Minibinder design against a Hyphomicrobiales tail assembly chaperone

The target is the tail assembly chaperone E/41/14-like protein from Hyphomicrobiales.

Target sequence: MTTVTLSKPISHGDKEITSLTFHEPTVGDLIAGETVGGASKTGQVAATLAAMADIPYPVFKTISARDFIRIDRDTKDLVGNVEQDGTK

Starting binder sequence: SEMLEKILGLVQFNKSDIKEAKLTMVPKSKKKAAKLIKKVEALESKVEDLIAAGKPVSEKKEDDLIDVLDDHIDEANEISAEDAAAQNN

Computed backbone of the complex, before any changes:
């Protein structure tokens, strides 16, 4: 599991989220990435990350680009093996 | 250039997200979203041109591009919040 502190907090309902904890993706998380994230790789990554953090995708989509870039970097170990099959 | 490709993907994602959200917005919010989409498209073109030029881009320039993108994301979030409030009244 990986915990990332947000430089810009996001809101979920009346609550403010200041950090997110990402678990290893389940098959369901990967499927959510493919179906919810649309055709773009960025959208698929975002939808997978939202599922791994157990928050709604619309909530995760409000995250800053700077925080997203850090999250993508810091979660590479959790999701990195998936990319290996797509390049060969 | 790996950072520029990430920035471009985020710009394109933001554009697509705003366009989809706009479909169900009230007229006032649709107008704001349309103006924002034009700003996002200008940023998209700028990043595409930088990638096509193939020249090294400084960390400061990359940070400036991310700041602009985040301004656009903030504006998109504000428009969506205003629209949600309008639809609940």
């Amino acid at each position: 599991m990986t915990t990332v502190t947000l430089s810009k907090p996001i809101s979920h309902g009346d609550k403010e989220i200041t950090s997110l904890t990402f678990h290893e993706p389940t098959v369901g998380d990967l499927i959510a990435g493919e179906t919810v994230g649309g055709a773009s790789k960025t959208g698929q990554v975002a939808a997978t990350l939202a599922a791994m953090a157990d928050i709604p995708y619309p909530v995760f989509k409000t995250i800053s680009a700077r925080d997203f870039i850090r999250i993508d970097r810091d979660t590479k170990d959790l999701v990195g093996n998936v990319e290996q099959d797509g390049t060969k | 250039s790996e950072m520029l490709e990430k920035i471009l993907g985020l710009v394109q994602f933001n554009k697509s997200d705003i366009k989809e959200a706009k479909l169900t917005m009230v007229p006032k919010s649709k107008k704001k979203a349309a103006k924002l989409i034009k700003k996002v498209e200008a940023l998209e073109s700028k990043v595409e041109d930088l990638i096509a030029a193939g020249k090294p881009v400084s960390e400061k320039k990359e940070d400036d591009l991310i700041d602009v993108l985040d301004d656009h994301i903030d504006e998109a979030n504000e428009i969506s919040a205003e629209d949600a409030a309008a639809q609940n009244n």

All structures and binding outcomes here are computer predictions, not measurements.

Trial 1. The binder takes three swaps, E2->K, D17->S and I79->V, and the modelled interaction gets stronger. Only position 17, on helix 1, steadily touches the target: its salt bridge to target K61 becomes a hydrogen bond from serine. Binder F13 also picks up a contact with target A46. The gain cannot be assigned to any one swap, and all three carry forward into the parent sequence, the best design so far.

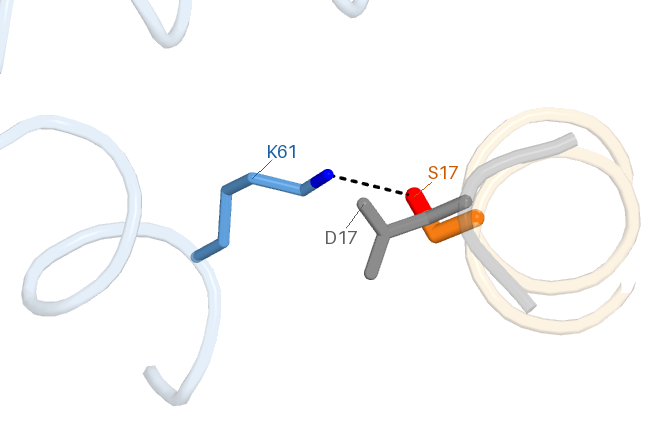
D17->S beside target K61, with the old side chain in gray, the new one in orange and the target in blue. Dashes in these pictures mark polar contacts in a single prediction; the text counts only contacts that most of the models share.

Trial 2. I51->L leaves the modelled interaction about the same. This helix 2 position has no lasting contact with the target as either isoleucine or leucine, so the exchange probably matters little to the interface. The parent sequence keeps I51.

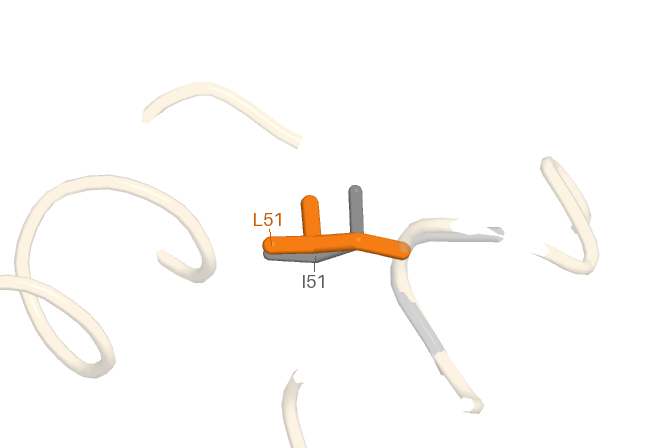
I51->L, with no target residue near enough to be drawn.

Trial 3. With S17->N, the modelled interaction gets stronger. Serine offers target K61 only a hydrogen bond, whereas asparagine both bonds to the lysine and rests against it. The added packing from the larger amide side chain is a plausible source of the gain. N17 joins the parent sequence.

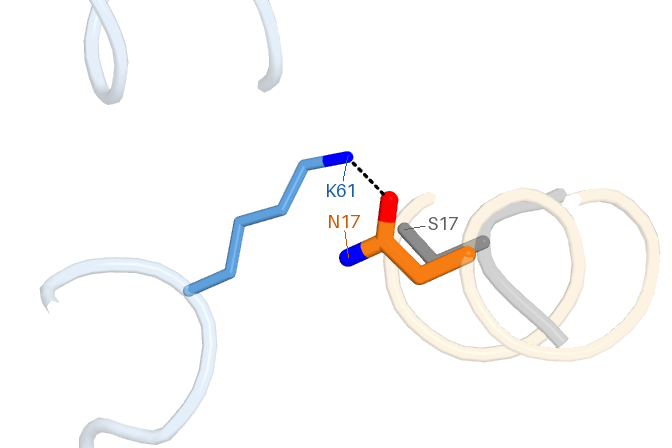
S17->N next to target K61.

Trial 4. I73->Q makes the modelled interaction much weaker. On helix 3, isoleucine lies against target A65; glutamine gives this up for a hydrogen bond to the backbone of target I63. Binder N77 also loses both its hydrogen bond and its packing with target T62. The new polar contact appears to be poor compensation for these losses, and the swap is dropped.

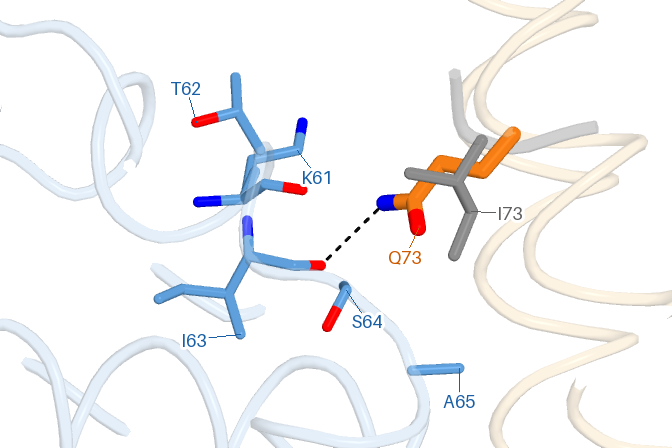
I73->Q with target K61, T62, I63, S64 and A65.

Trial 5. After I73->V, the modelled interaction is essentially unchanged. The shorter valine no longer sits against target A65 and only grazes target T62, I63 and S64. This suggests that a compact, nonpolar side chain matters more here than that particular contact. I73 stays.

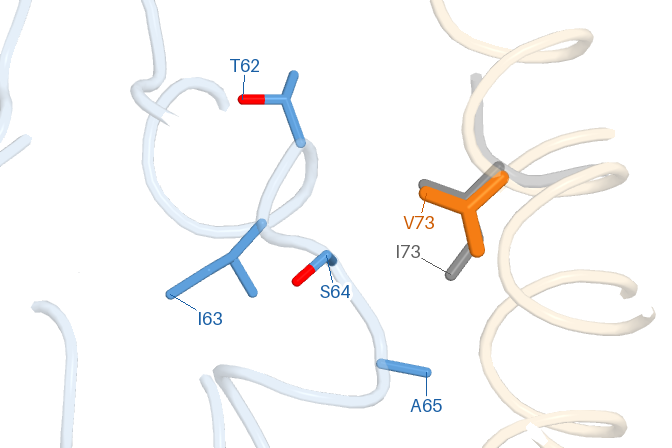
I73->V with target T62, I63, S64 and A65.

Trial 6. K2->N and F13->W together give a stronger modelled interaction. Position 2 has no stable target contact before or after. On helix 1, F13 already lies against target T42, G43, A46, Y57 and K61. The larger tryptophan keeps these, reaches target F60 and F68, and hydrogen bonds to target Y57, although binder N17 loses its hydrogen bond to target K61. Fuller packing among the aromatic residues is the likely explanation, but W13 is not tested alone. Both swaps enter the parent sequence.

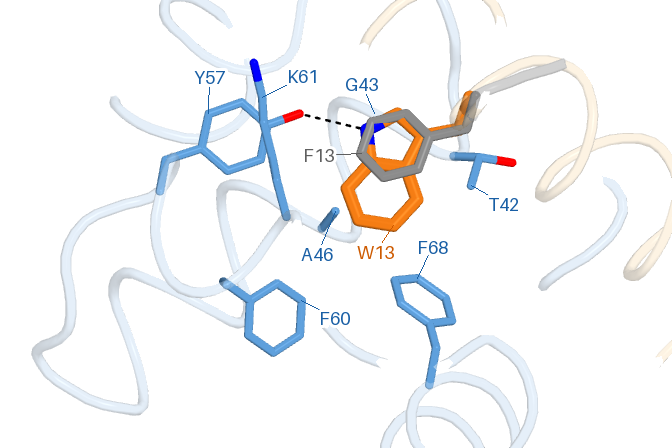
F13->W among target T42, G43, A46, Y57, F60, K61 and F68.

Trial 7. The swap I73->F weakens the modelled interaction. Phenylalanine keeps the contact with target A65 and adds target S64, but binder L10 comes away from target A65 and binder W13 from target F60. The bulky ring may shift the binder enough to loosen the packing of helix 1. The parent sequence is retained.

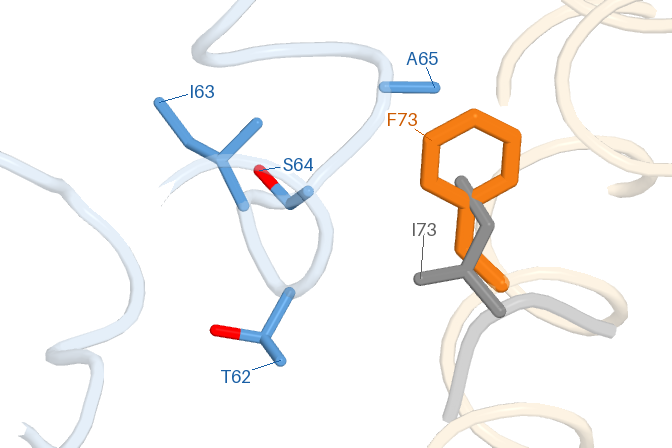
I73->F beside target T62, I63, S64 and A65.

Trial 8. L10->I makes no appreciable difference to the modelled interaction. Leucine, on helix 1, touches target T42, A65, F68 and I69, and isoleucine keeps all but T42. The remaining hydrophobic contacts seem to be enough. The parent sequence keeps L10.

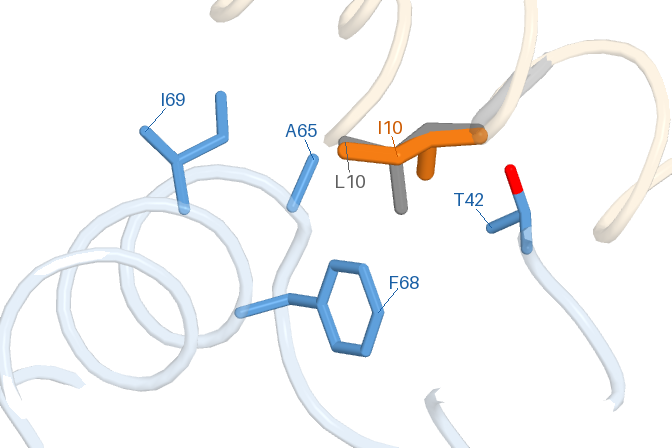
L10->I with target T42, A65, F68 and I69.

Trial 9. When W13->F is paired with E20->K, the modelled interaction gets weaker. Phenylalanine still meets target T42, G43, A46 and Y57, but loses target F60, K61 and F68 and the hydrogen bond to Y57. Further along helix 1, E20 forms a salt bridge with target K61 in the parent sequence, while the like-charged lysine finds no steady partner. Binder N17 regains its hydrogen bond to target K61. Either swap could account for the decline, and neither is kept.

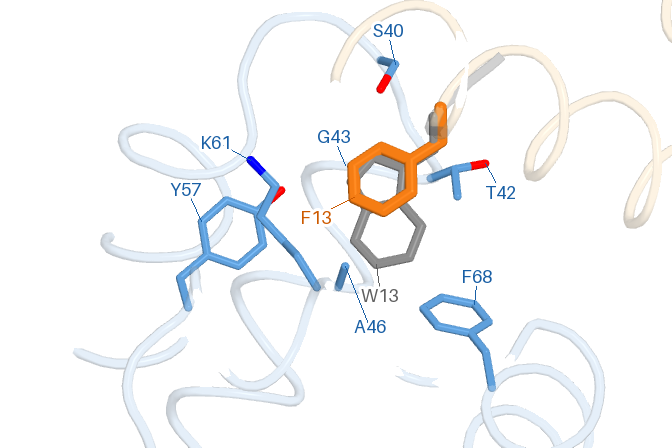
W13->F with target S40, T42, G43, A46, Y57, K61 and F68.

Trial 10. Combining K6->H with I66->V yields a weaker modelled interaction. On helix 1, K6 has no persistent target contact in the parent sequence, whereas histidine touches target I69 and D72 and hydrogen bonds to the latter. On helix 3, valine keeps isoleucine's contacts with target R66 and I69 and adds target A65, which binder L10 loses. With contacts mostly gained, they do not readily explain the result. Both swaps are discarded.

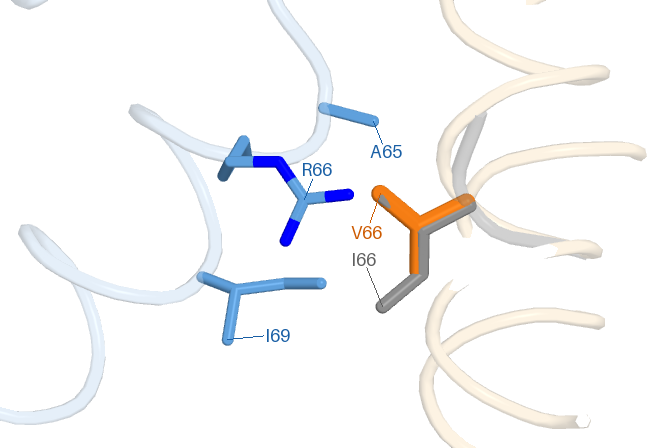
I66->V beside target A65, R66 and I69.

Trial 11. E5->D and I73->D go in together, and the modelled interaction gets much weaker. The variant cannot be placed reliably on the target, so its contacts are unknown. In the parent sequence, E5 on helix 1 makes no steady contact, while I73 rests on target A65. A charge at that nonpolar spot is the likelier cause, in line with the glutamine result, though the swaps are not separated. Neither carries forward.

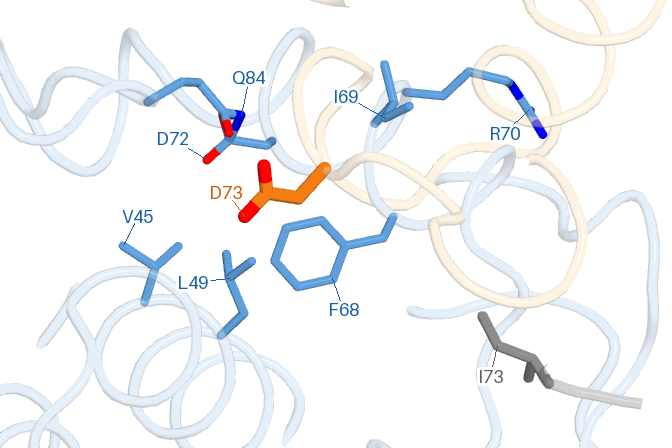
I73->D, with the variant laid onto the earlier design's pose and target V45, L49, F68, I69, R70, D72 and Q84 drawn.

Trial 12. With E20->Y and I73->L, the modelled interaction becomes weaker. Tyrosine forfeits the salt bridge to target K61 and makes no lasting contact in its place. Leucine still touches target A65, but binder W13 loses target F60, and binder N77 loses its hydrogen bond to the backbone of target T62. The missing charge, leucine's different branching, or both may be responsible. The parent sequence stands.

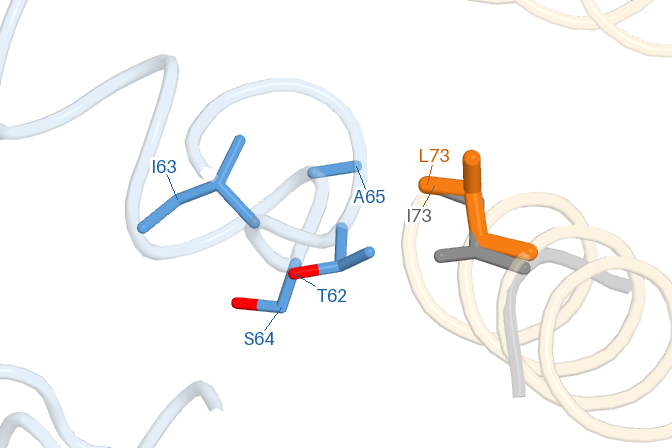
I73->L with target T62, I63, S64 and A65.

Trial 13. Under D67->Q, the modelled interaction holds about level. The salt bridge from this helix 3 position to target R66 becomes a hydrogen bond, and binder L10 slips off target A65. The charge may be dispensable because binder D63 also pairs with that arginine. D67 is retained.

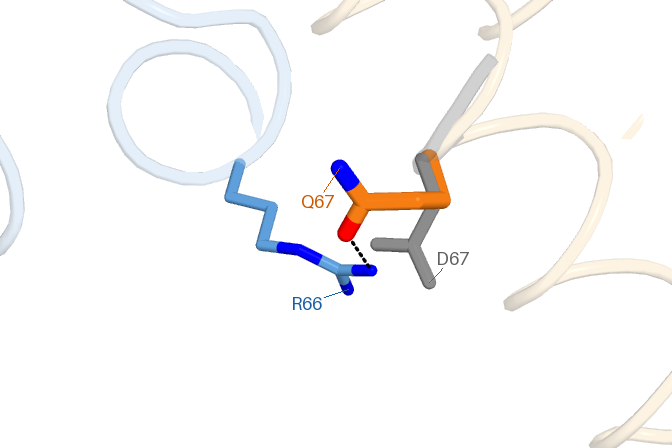
D67->Q next to target R66.

Trial 14. N77->H results in a weaker modelled interaction. Asparagine, on helix 3, lies against target T62 and hydrogen bonds to its backbone. Histidine preserves the packing but not the bond, which suggests that its ring cannot reproduce the amide's bonding geometry here. The swap is not adopted.

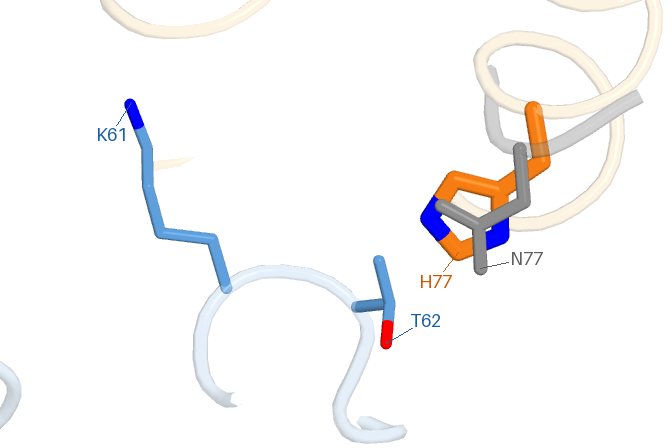
N77->H with target K61 and T62.

Trial 15. The pair L10->Y and W13->M makes the modelled interaction much weaker. Tyrosine keeps target T42, F68 and I69 but loses target A65. Methionine reaches only target T42, A46 and F68, giving up G43, Y57, F60 and K61 along with the hydrogen bond. Binder K6 gains a salt bridge to target D72. Losing the broad indole ring probably costs the most, although tyrosine may contribute. Both swaps are dropped.

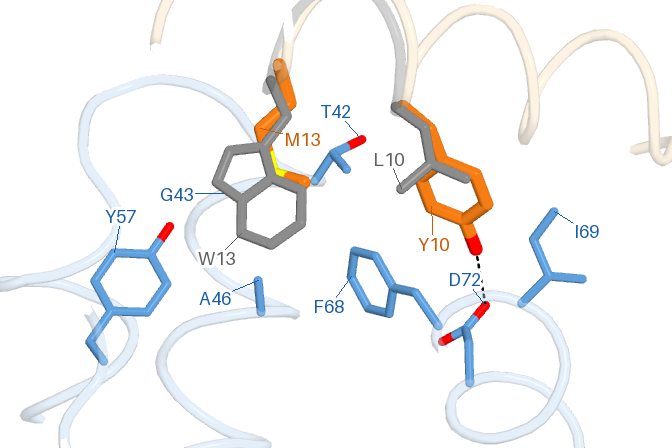
W13->M and L10->Y among target T42, G43, A46, Y57, F68, I69 and D72.

Trial 16. E5->Y leaves the modelled interaction much as it was. Neither side chain engages the target steadily. Binder W13 loses its contact with target F60, so that contact alone does not appear decisive. The parent sequence keeps E5.

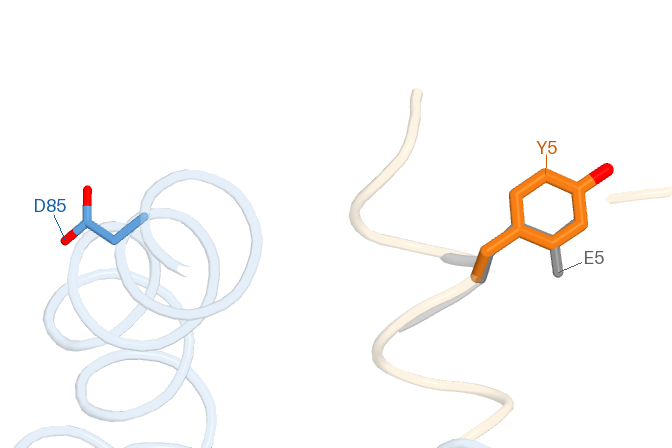
E5->Y with target D85.

Trial 17. Following D74->E, the modelled interaction is about the same. Aspartate, on helix 3, both packs against target K8 and forms a salt bridge with it, while glutamate keeps just the salt bridge. Either acid seems able to serve this flexible lysine, and D74 stays.

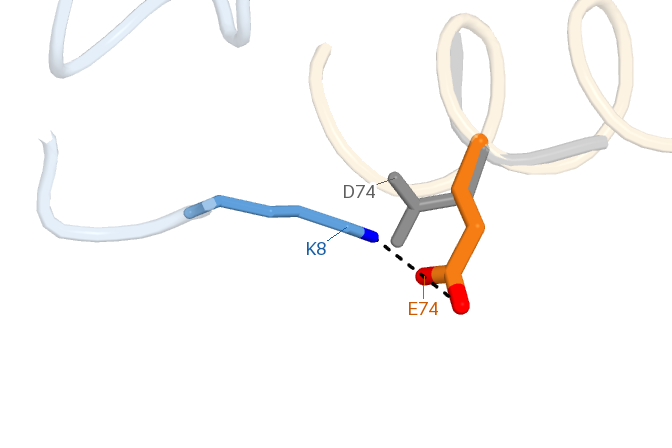
D74->E beside target K8.

The best design overall is the one from trial 6, whose modelled interaction is much stronger than that of the starting binder and whose interface is predicted with confidence. Its net swaps are E2->N, F13->W, D17->N and I79->V.

Final binder sequence: SNMLEKILGLVQWNKSNIKEAKLTMVPKSKKKAAKLIKKVEALESKVEDLIAAGKPVSEKKEDDLIDVLDDHIDEANEVSAEDAAAQNN

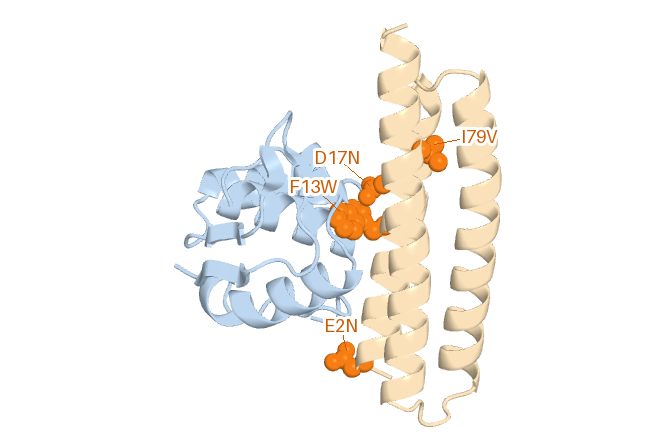
The whole final complex, with the target in pale blue, the binder in pale orange and the side chains that differ from the start as orange spheres.

The predictions favor a binder that meets this target with helices 1 and 3. On helix 1, they favor tryptophan at position 13, where it spans target T42, G43, A46, Y57, F60, K61 and F68 and hydrogen bonds to Y57. Designs with phenylalanine or methionine there fare worse, though always with a second swap involved. Position 10 takes leucine or isoleucine against target F68 and I69, with binder M3 also covering I69. Near target K61, asparagine is preferred to serine at position 17, and glutamate at 20 seems worth keeping.

On helix 3, the predictions favor a compact, beta-branched hydrophobic residue at 73, either isoleucine or valine, and asparagine at 77 to bond with the backbone of target T62. Binder I66 and L69 add nonpolar packing around target A65, R66 and I69, while binder D70 bonds to the backbone of target A65 and R66 and binder D63 pairs with R66; of these, only I66 is varied. Position 67 accepts aspartate or glutamine opposite target R66, and 74 accepts either acid opposite target K8. The main things to avoid are a polar, charged or aromatic residue at 73, a smaller side chain at 13, histidine at 77 and, less certainly, loss of the acid at 20.